Trying substitutions in a nanobody against RNA 2',3'-cyclic phosphodiesterase

The nanobody covers a proline-rich surface of RNA 2',3'-cyclic phosphodiesterase from Pusillimonas, made of two strands, their neighboring loops and a few helical residues. All structures and effects on binding here are computed estimates, plausible but unmeasured.

Target sequence: MQQTTGRLFFALWPDDDVARRLADTQSPLEGGRKTHARDFHLTLAFLGVQPCENLPELRRVVEEIEFSALPLVLDRYGEFSRQKVVWAGISSVPEGLPQLRSRLLAMSALQRLSFRREAGFVPHVTLARKTHAPVSNFEPIPWRAARIALAESVGGEAVPRYRLLACRDA

Starting nanobody: EVQLVESGGGLVQPGRSLTLSCAASGFTISGEMMGWYRQAPGKQRELVAAILDGNTNYADSVKGRFTISRDNAKNSIYLQMNSLRPEDTALYYCAAFLGRRSYRIYWGQGTQVTVSS

Backbone model:
Amino acid sequence: MQQTTGRLFFALWPDDDVARRLADTQSPLEGGRKTHARDFHLTLAFLGVQPCENLPELRRVVEEIEFSALPLVLDRYGEFSRQKVVWAGISSVPEGLPQLRSRLLAMSALQRLSFRREAGFVPHVTLARKTHAPVSNFEPIPWRAARIALAESVGGEAVPRYRLLACRDA
Amino acid sequence: EVQLVESGGGLVQPGRSLTLSCAASGFTISGEMMGWYRQAPGKQRELVAAILDGNTNYADSVKGRFTISRDNAKNSIYLQMNSLRPEDTALYYCAAFLGRRSYRIYWGQGTQVTVSS
């Protein structure tokens, strides 16, 4: 059964080793709703609800974007207090990461879409919702970020919550 | 066996420069994420710089003063430290992030850098 629209985003997707280490950082979190290990990601661009007729062009973005692996080190907790979101963050953001996001947003396929374009970019991997960050940080998690993906949110309570529609390794 | 051997540390005056070297053995550094960390007495170990192919990453406190580089032929990485400050005093560690072979960070023994008059 085909859907007419989907909630779409582009993200960097961790390998299994990084995902396991991220799951370890969830252990000190009390309460809340923890992100499933298959759902960890670093969002580059959130497109919101988009017509499915745009999917072929958006899949080509994954294939065509200039992208090489980025040296990320996840090394701190952060919190979006208003949204009650706890996340893993990057104290020293490599220049290539915001550059990749800028290239992505500048591609004609995205320029033609209607979606909220946030001015700020806070790179993060959501760990849990409806909880608070611990006072102590975790042992640094090196992440050779080599996989870019187009993903769909399949529902608020689904587990796993996200479905990969396209991906490419650098 | 993976080994990382740092060299080049020492006592230097503020404002001077120093170059650290890290020779790797037991693996080829090409295509691997490599880096430098430092630990001052009583503080947590912190990332100084990382390199993966043509991409680099620097702590804000050293950006513009320190440069990480790689020589694949010598299987080594380097840290050029310019405009040194007393706050740069620390034990400096070479690190290899071999997640594809192991999810652990491999550390060298460290080389001491002391910046004082």

Numbering is sequential along each chain and follows no antibody scheme. At the start, the binder's M33 in CDR1 and L52, N55 and N57 in CDR2 gather around target P71, while framework L47 rests on target V73. In CDR3, F97 and I105 meet target P142, Y103 reaches target D17 and R21, and R100 lies near target R144. Each trial alters the running best, initially this design, and only substitutions that improve it are carried forward.

Trial 1. Y58N replaces a CDR2 tyrosine that only grazes target S92. The predicted effect on binding is essentially null. Asparagine grazes S92 too, which suggests that the aromatic ring adds little to the interface.

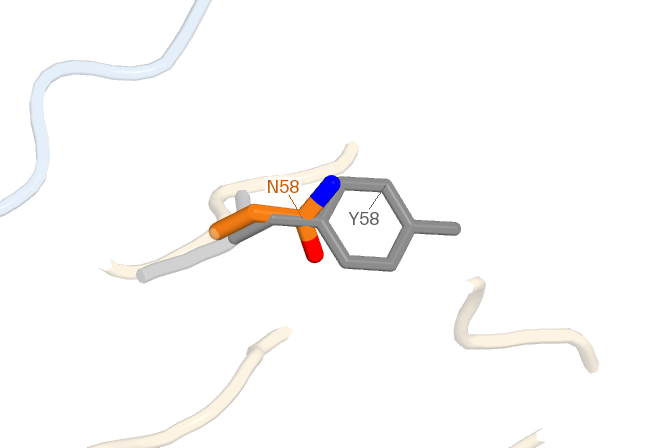
Y58N is shown with no target residue near enough to draw; close-ups color the old side chain gray, the new one orange and target residues blue. Here and below, any dashes link polar atoms that lie close in one sampled model; the discussion ignores those that don't recur across predictions.

Trial 2. L52M changes a CDR2 leucine lying against target A69, L70, P71 and R144, and R100Y removes a CDR3 positive charge near that same arginine. What the pair is predicted to do to binding is weaken it. The variant has no reliable pose. Losing leucine's branched shape may outweigh any relief of charge repulsion, but the two effects cannot be separated.

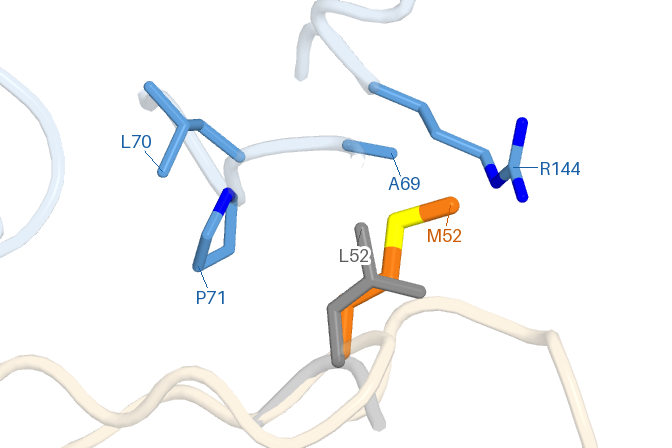
L52M is laid onto the earlier design's pose, beside target A69, L70, P71 and R144.

Trial 3. R104D reverses the charge of a CDR3 residue that brushes target R21. This binder is predicted to bind more weakly than the running best, and its placement is uncertain. An aspartate near an arginine might seem attractive, and the one faint original contact does not explain the loss.

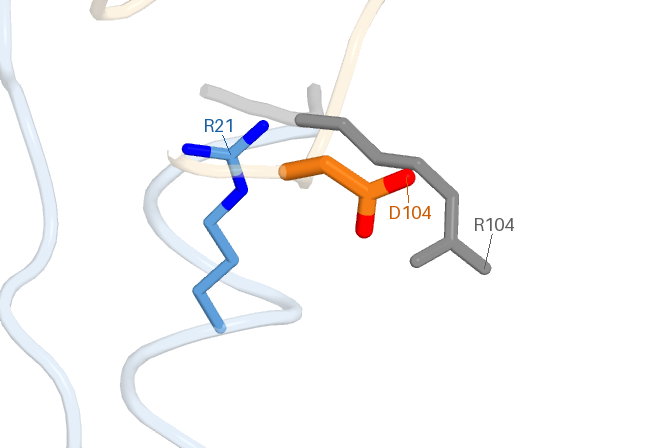
R104D is shown with target R21.

Trial 4. N55Y replaces a CDR2 asparagine that hydrogen-bonds to target S68 and the A69 backbone and touches P71. Alongside it, I105M changes a CDR3 residue resting on target P142. With both, the modelled affinity falls. No dependable pose emerges. Tyrosine probably cannot reproduce the small amide's hydrogen bonds, though methionine may share the blame.

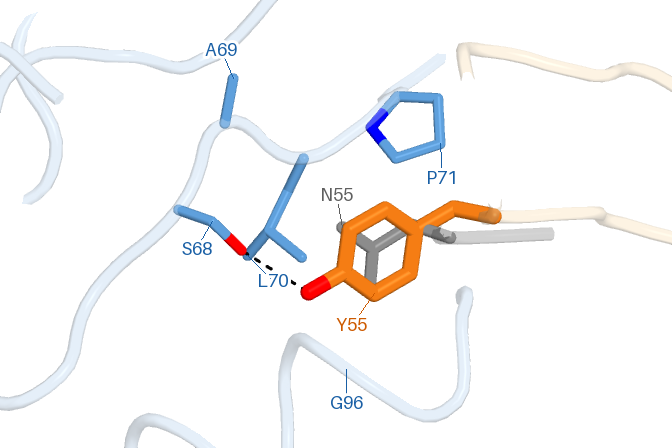
N55Y is shown with target S68, A69, L70 and P71.

Trial 5. M33I changes the CDR1 methionine that sits against target P71. The computed effect on binding is favorable, and M33I joins the running best. Isoleucine keeps the P71 contact, while binder I105 loses its contact with target P142. A shorter, branched side chain may give up less freedom when it settles on a rigid proline, although the contacts alone do not account for the gain.

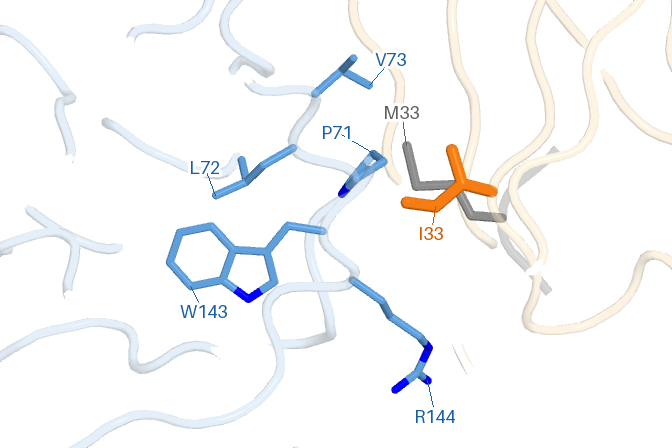
M33I is shown with target P71, L72, V73, W143 and R144.

Trial 6. N57D puts a charge on a CDR2 residue that hydrogen-bonds to the backbone of target S92 and lies against S92 and P94. R100K keeps the positive charge near target R144. What these substitutions do to predicted binding is weaken it greatly. The binder can no longer be placed with confidence. Burying a carboxylate beside a proline could be costly, but this trial does not isolate it.

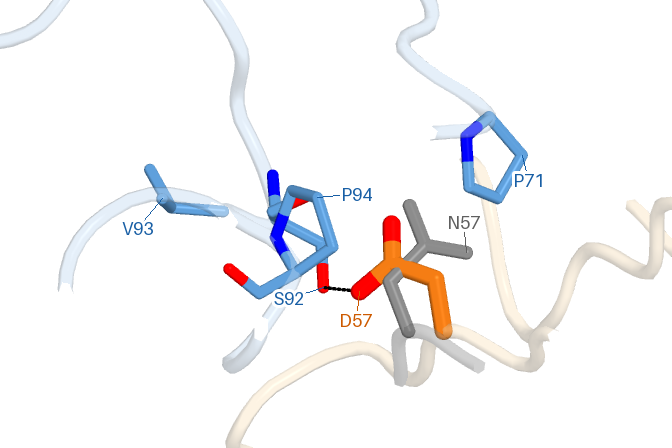
N57D is shown with target P71, S92, V93 and P94.

Trial 7. L98G removes a CDR3 side chain that has no consistent contact with the target. This binder is expected to bind about as strongly as the running best. Glycine makes no lasting contact either, so the interface seems not to depend on this leucine.

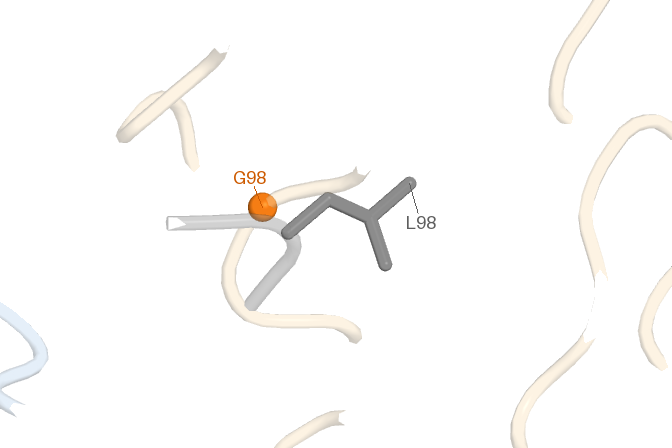
L98G is shown with no target residue close enough to draw.

Trial 8. I105Y puts an aromatic ring at a CDR3 position that now rests on target P140. With I105Y, the predicted affinity for the target falls. Tyrosine lies against P142 instead, perhaps because the larger side chain fits poorly where isoleucine sits.

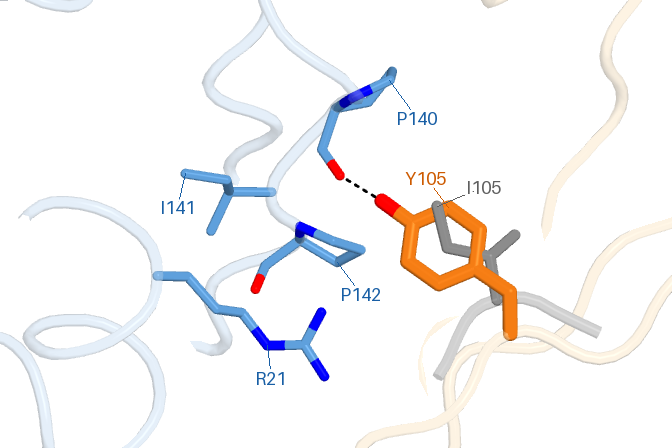
I105Y is shown with target R21, P140, I141 and P142.

Trial 9. L52F enlarges the CDR2 leucine nestled among target A69, L70, P71 and R144. The predicted effect on binding is strongly unfavorable. There is no trustworthy pose to inspect. Both residues are hydrophobic, so the likely problem is the size and flatness of the ring.

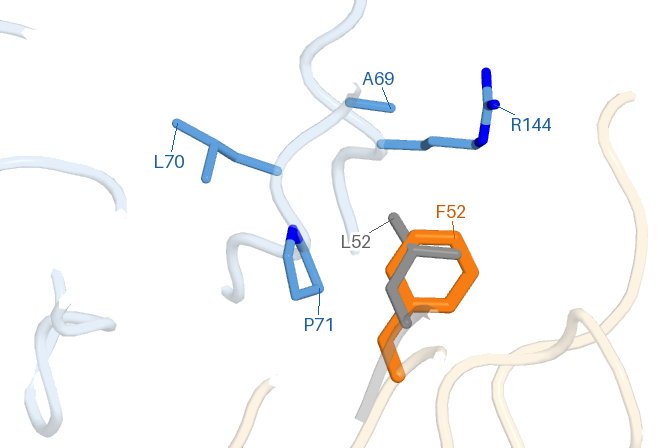
L52F is shown with target A69, L70, P71 and R144.

Trial 10. L52Y replaces the same leucine, offering target A69, L70, P71 and R144 a ring with a hydroxyl. What L52Y does to modelled binding is weaken it sharply. The pose is again uncertain. A possible hydrogen bond apparently cannot make up for an unsuitable shape.

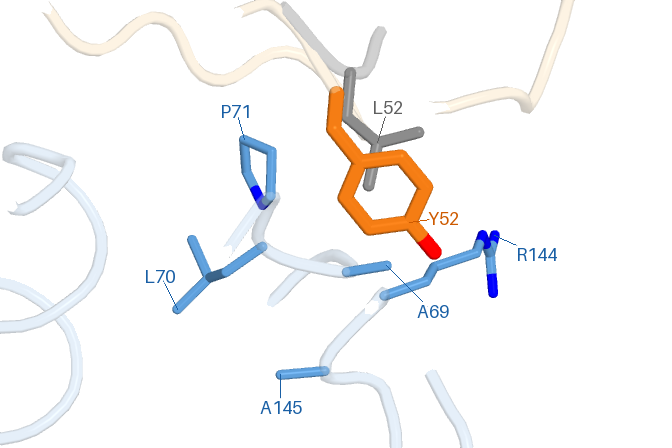
L52Y is laid onto the earlier design's pose, beside target A69, L70, P71, R144 and A145.

Trial 11. I51W and A59E change CDR2 residues that lightly touch target P71 and S92, respectively. This binder is computed to bind more weakly than the running best. Neither new residue holds a steady contact, and the pose shifts. Binder Q44 gains a hydrogen bond to target N137, and binder W107 hydrogen-bonds to target E139 and rests on P140. Meanwhile, binder L52 leaves target A69 and R144, and binder N55 loses its bond to target S68. The new contacts seem not to repay the loosened grip of CDR2.

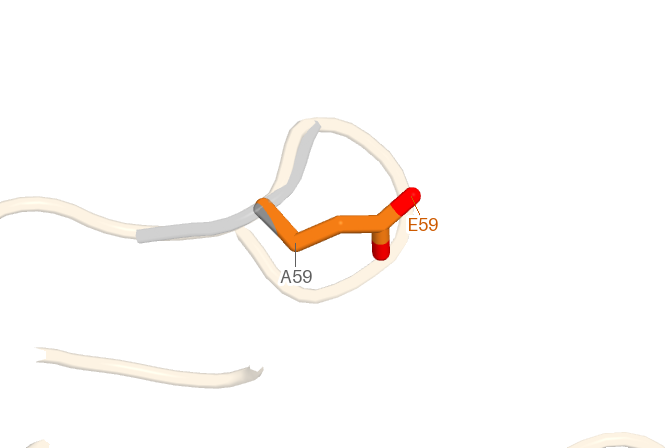
A59E is shown with the old binder laid onto the new pose and no target residue near enough to draw.

Trial 12. S102G and Y103L change neighbors in CDR3, where the serine has no stable target contact and the tyrosine now leans on target R21. With this pair, the predicted affinity rises, and both enter the running best. G102 still makes no stable contact, but L103 fits against target D17, V18 and P142, and its backbone hydrogen-bonds to R21. Leucine plausibly suits the space between helix and strand, though glycine may also help by letting the loop bend.

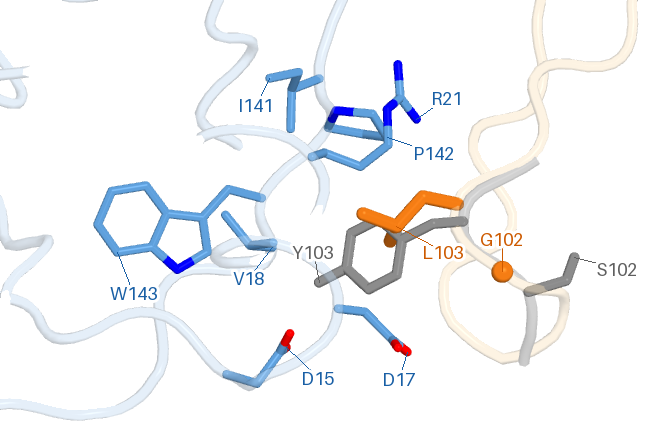
Y103L and S102G are shown with target residues including D17, V18, R21 and P142.

Trial 13. T56V alters a CDR2 residue that skims target P94 and E95, while L103W enlarges the leucine lying on target D17, V18 and P142. Their computed effect on binding is very unfavorable. V56 skims the same residues. W103 keeps the backbone bond to target R21 and leans on that arginine, but gives up leucine's other contacts, and binder N55 loses a contact with target L70. Tryptophan is probably too bulky here, although valine's share is unknown.

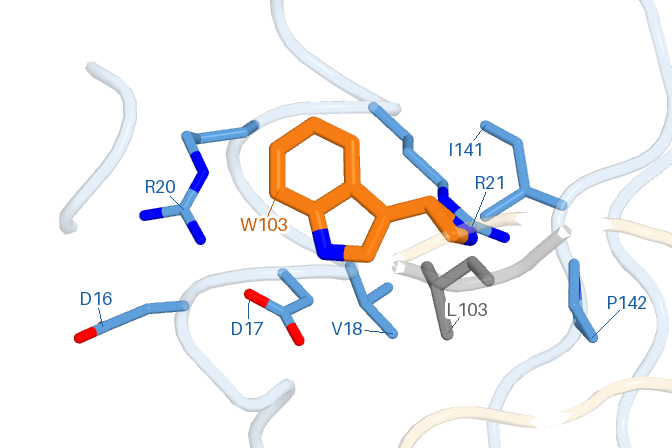
L103W is shown with target residues including D17, V18, R21 and P142.

Trial 14. N55Q lengthens the CDR2 amide that hydrogen-bonds to target S68 and the A69 backbone and touches L70 and P71. What N55Q is expected to do to binding is weaken it. Glutamine keeps everything except the bond to A69. Its extra methylene likely carries the amide out of register with the target backbone.

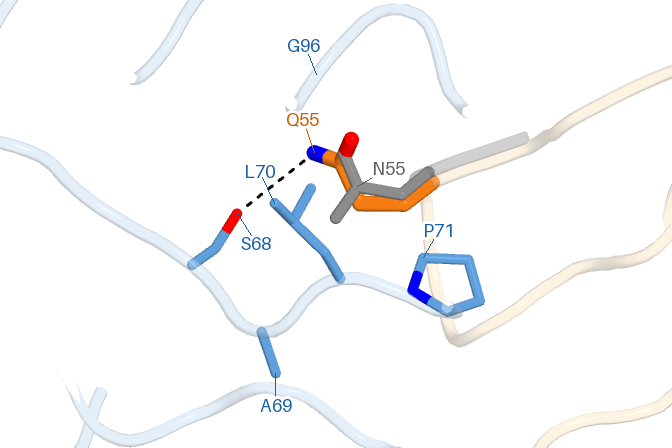
N55Q is shown with target S68, A69, L70 and P71.

Trial 15. N57A trims the CDR2 asparagine that hydrogen-bonds to the backbone of target S92 and rests on S92 and P94. This binder is predicted to bind far more strongly than the running best, and it takes that place. Alanine loses the hydrogen bond but still touches both residues, and binder I33 gains a contact with target P142. The amide may cost more to strip of water than its bond returns, and a methyl group may let the surfaces settle closer.

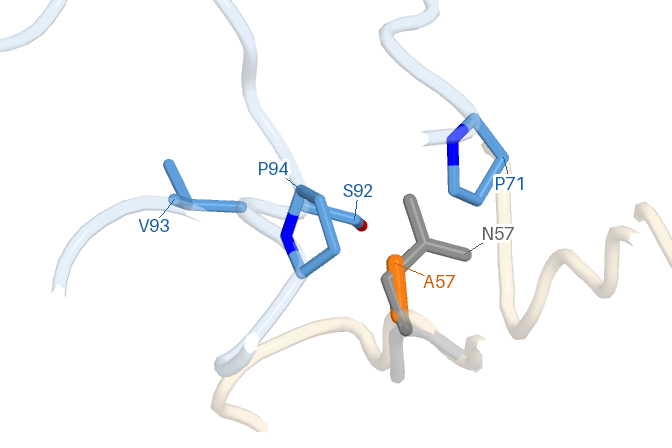
N57A is shown with target P71, S92, V93 and P94.

Trial 16. Y58H puts a smaller, more polar ring at the CDR2 position that grazes target S92. With Y58H, the modelled affinity stays about where it was. Histidine makes the same glancing contact, as asparagine does, which fits a position peripheral to the interface.

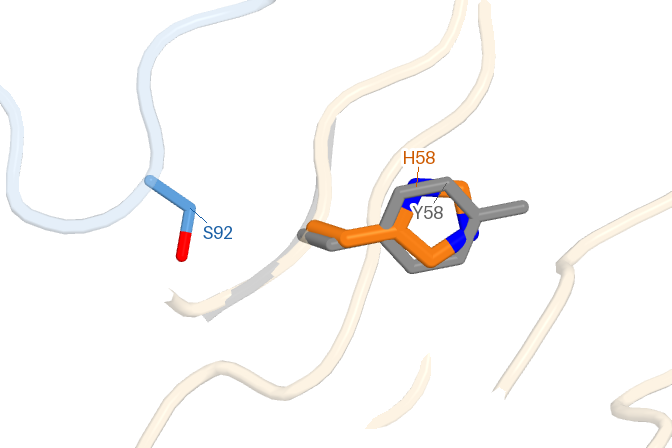
Y58H is shown with target S92.

Trial 17. L52H and A57M change two CDR2 residues, the leucine against target A69, L70, P71 and R144 and the alanine against target S92 and P94. Their predicted effect on binding is strongly unfavorable. No reliable pose results. Either could be responsible, since other rings fare badly at position 52 and methionine restores bulk at position 57.

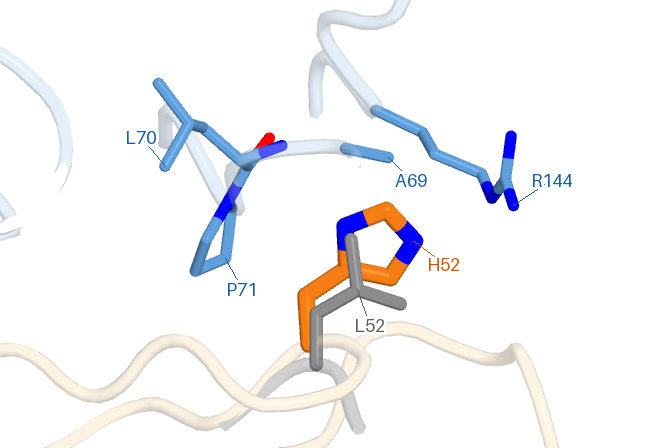
L52H is laid onto the earlier design's pose, beside target A69, L70, P71 and R144.

Trial 18. A59S adds a hydroxyl to a CDR2 residue whose backbone now hydrogen-bonds to target S92. What A59S does to predicted binding is leave it much as is, so alanine stays. Serine keeps the bond, presumably because a main-chain contact asks little of the side chain.

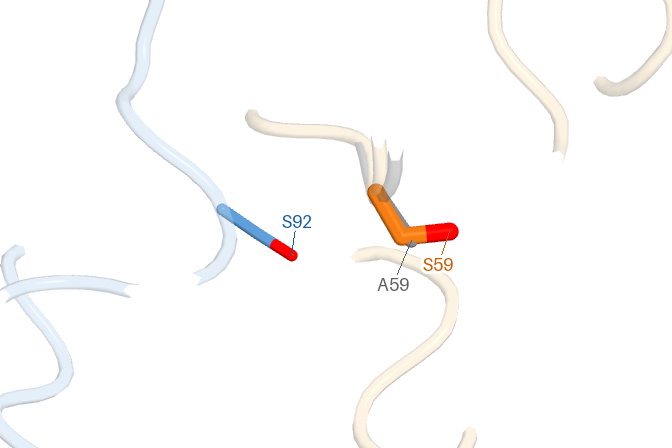
A59S is shown with target S92.

The overall best design carries M33I, N57A, S102G and Y103L. It is predicted to bind far better than the starting nanobody, and its interface is modelled with confidence.

Final sequence: EVQLVESGGGLVQPGRSLTLSCAASGFTISGEIMGWYRQAPGKQRELVAAILDGNTAYADSVKGRFTISRDNAKNSIYLQMNSLRPEDTALYYCAAFLGRRGLRIYWGQGTQVTVSS

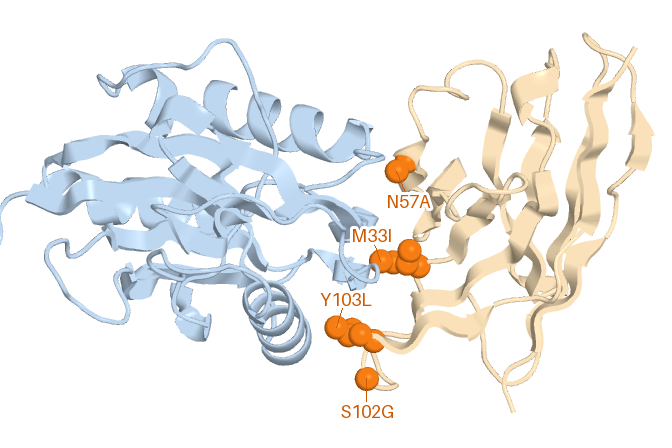
The whole final complex is shown with the target pale blue, the binder pale orange and the side chains that differ from the start as orange spheres.

Against this target, the predictions favor compact nonpolar side chains fitted around exposed prolines. On the binder, that means isoleucine at 33 spanning target P71 and P142, leucine at 52 beside target P71 and R144, and alanine at 57 against target S92 and P94. In CDR3, they favor leucine at 103, introduced together with glycine at 102, to bridge target D17, V18 and P142, and isoleucine over tyrosine at 105 beside target P140. Binder L47 and F97 add packing on target V73 and P142, respectively, though neither is varied.

The polar side chain to keep is binder N55, whose length appears to suit target S68 and the A69 backbone. Binder positions 58 and 98 tolerate the substitutions tried, as 59 tolerates serine, without predicted gain. The predictions argue against aromatic rings at 52, a longer amide at 55 and aspartate at 104. On the weaker evidence of paired substitutions, they also discourage charge or bulk at 57 and tryptophan at 103.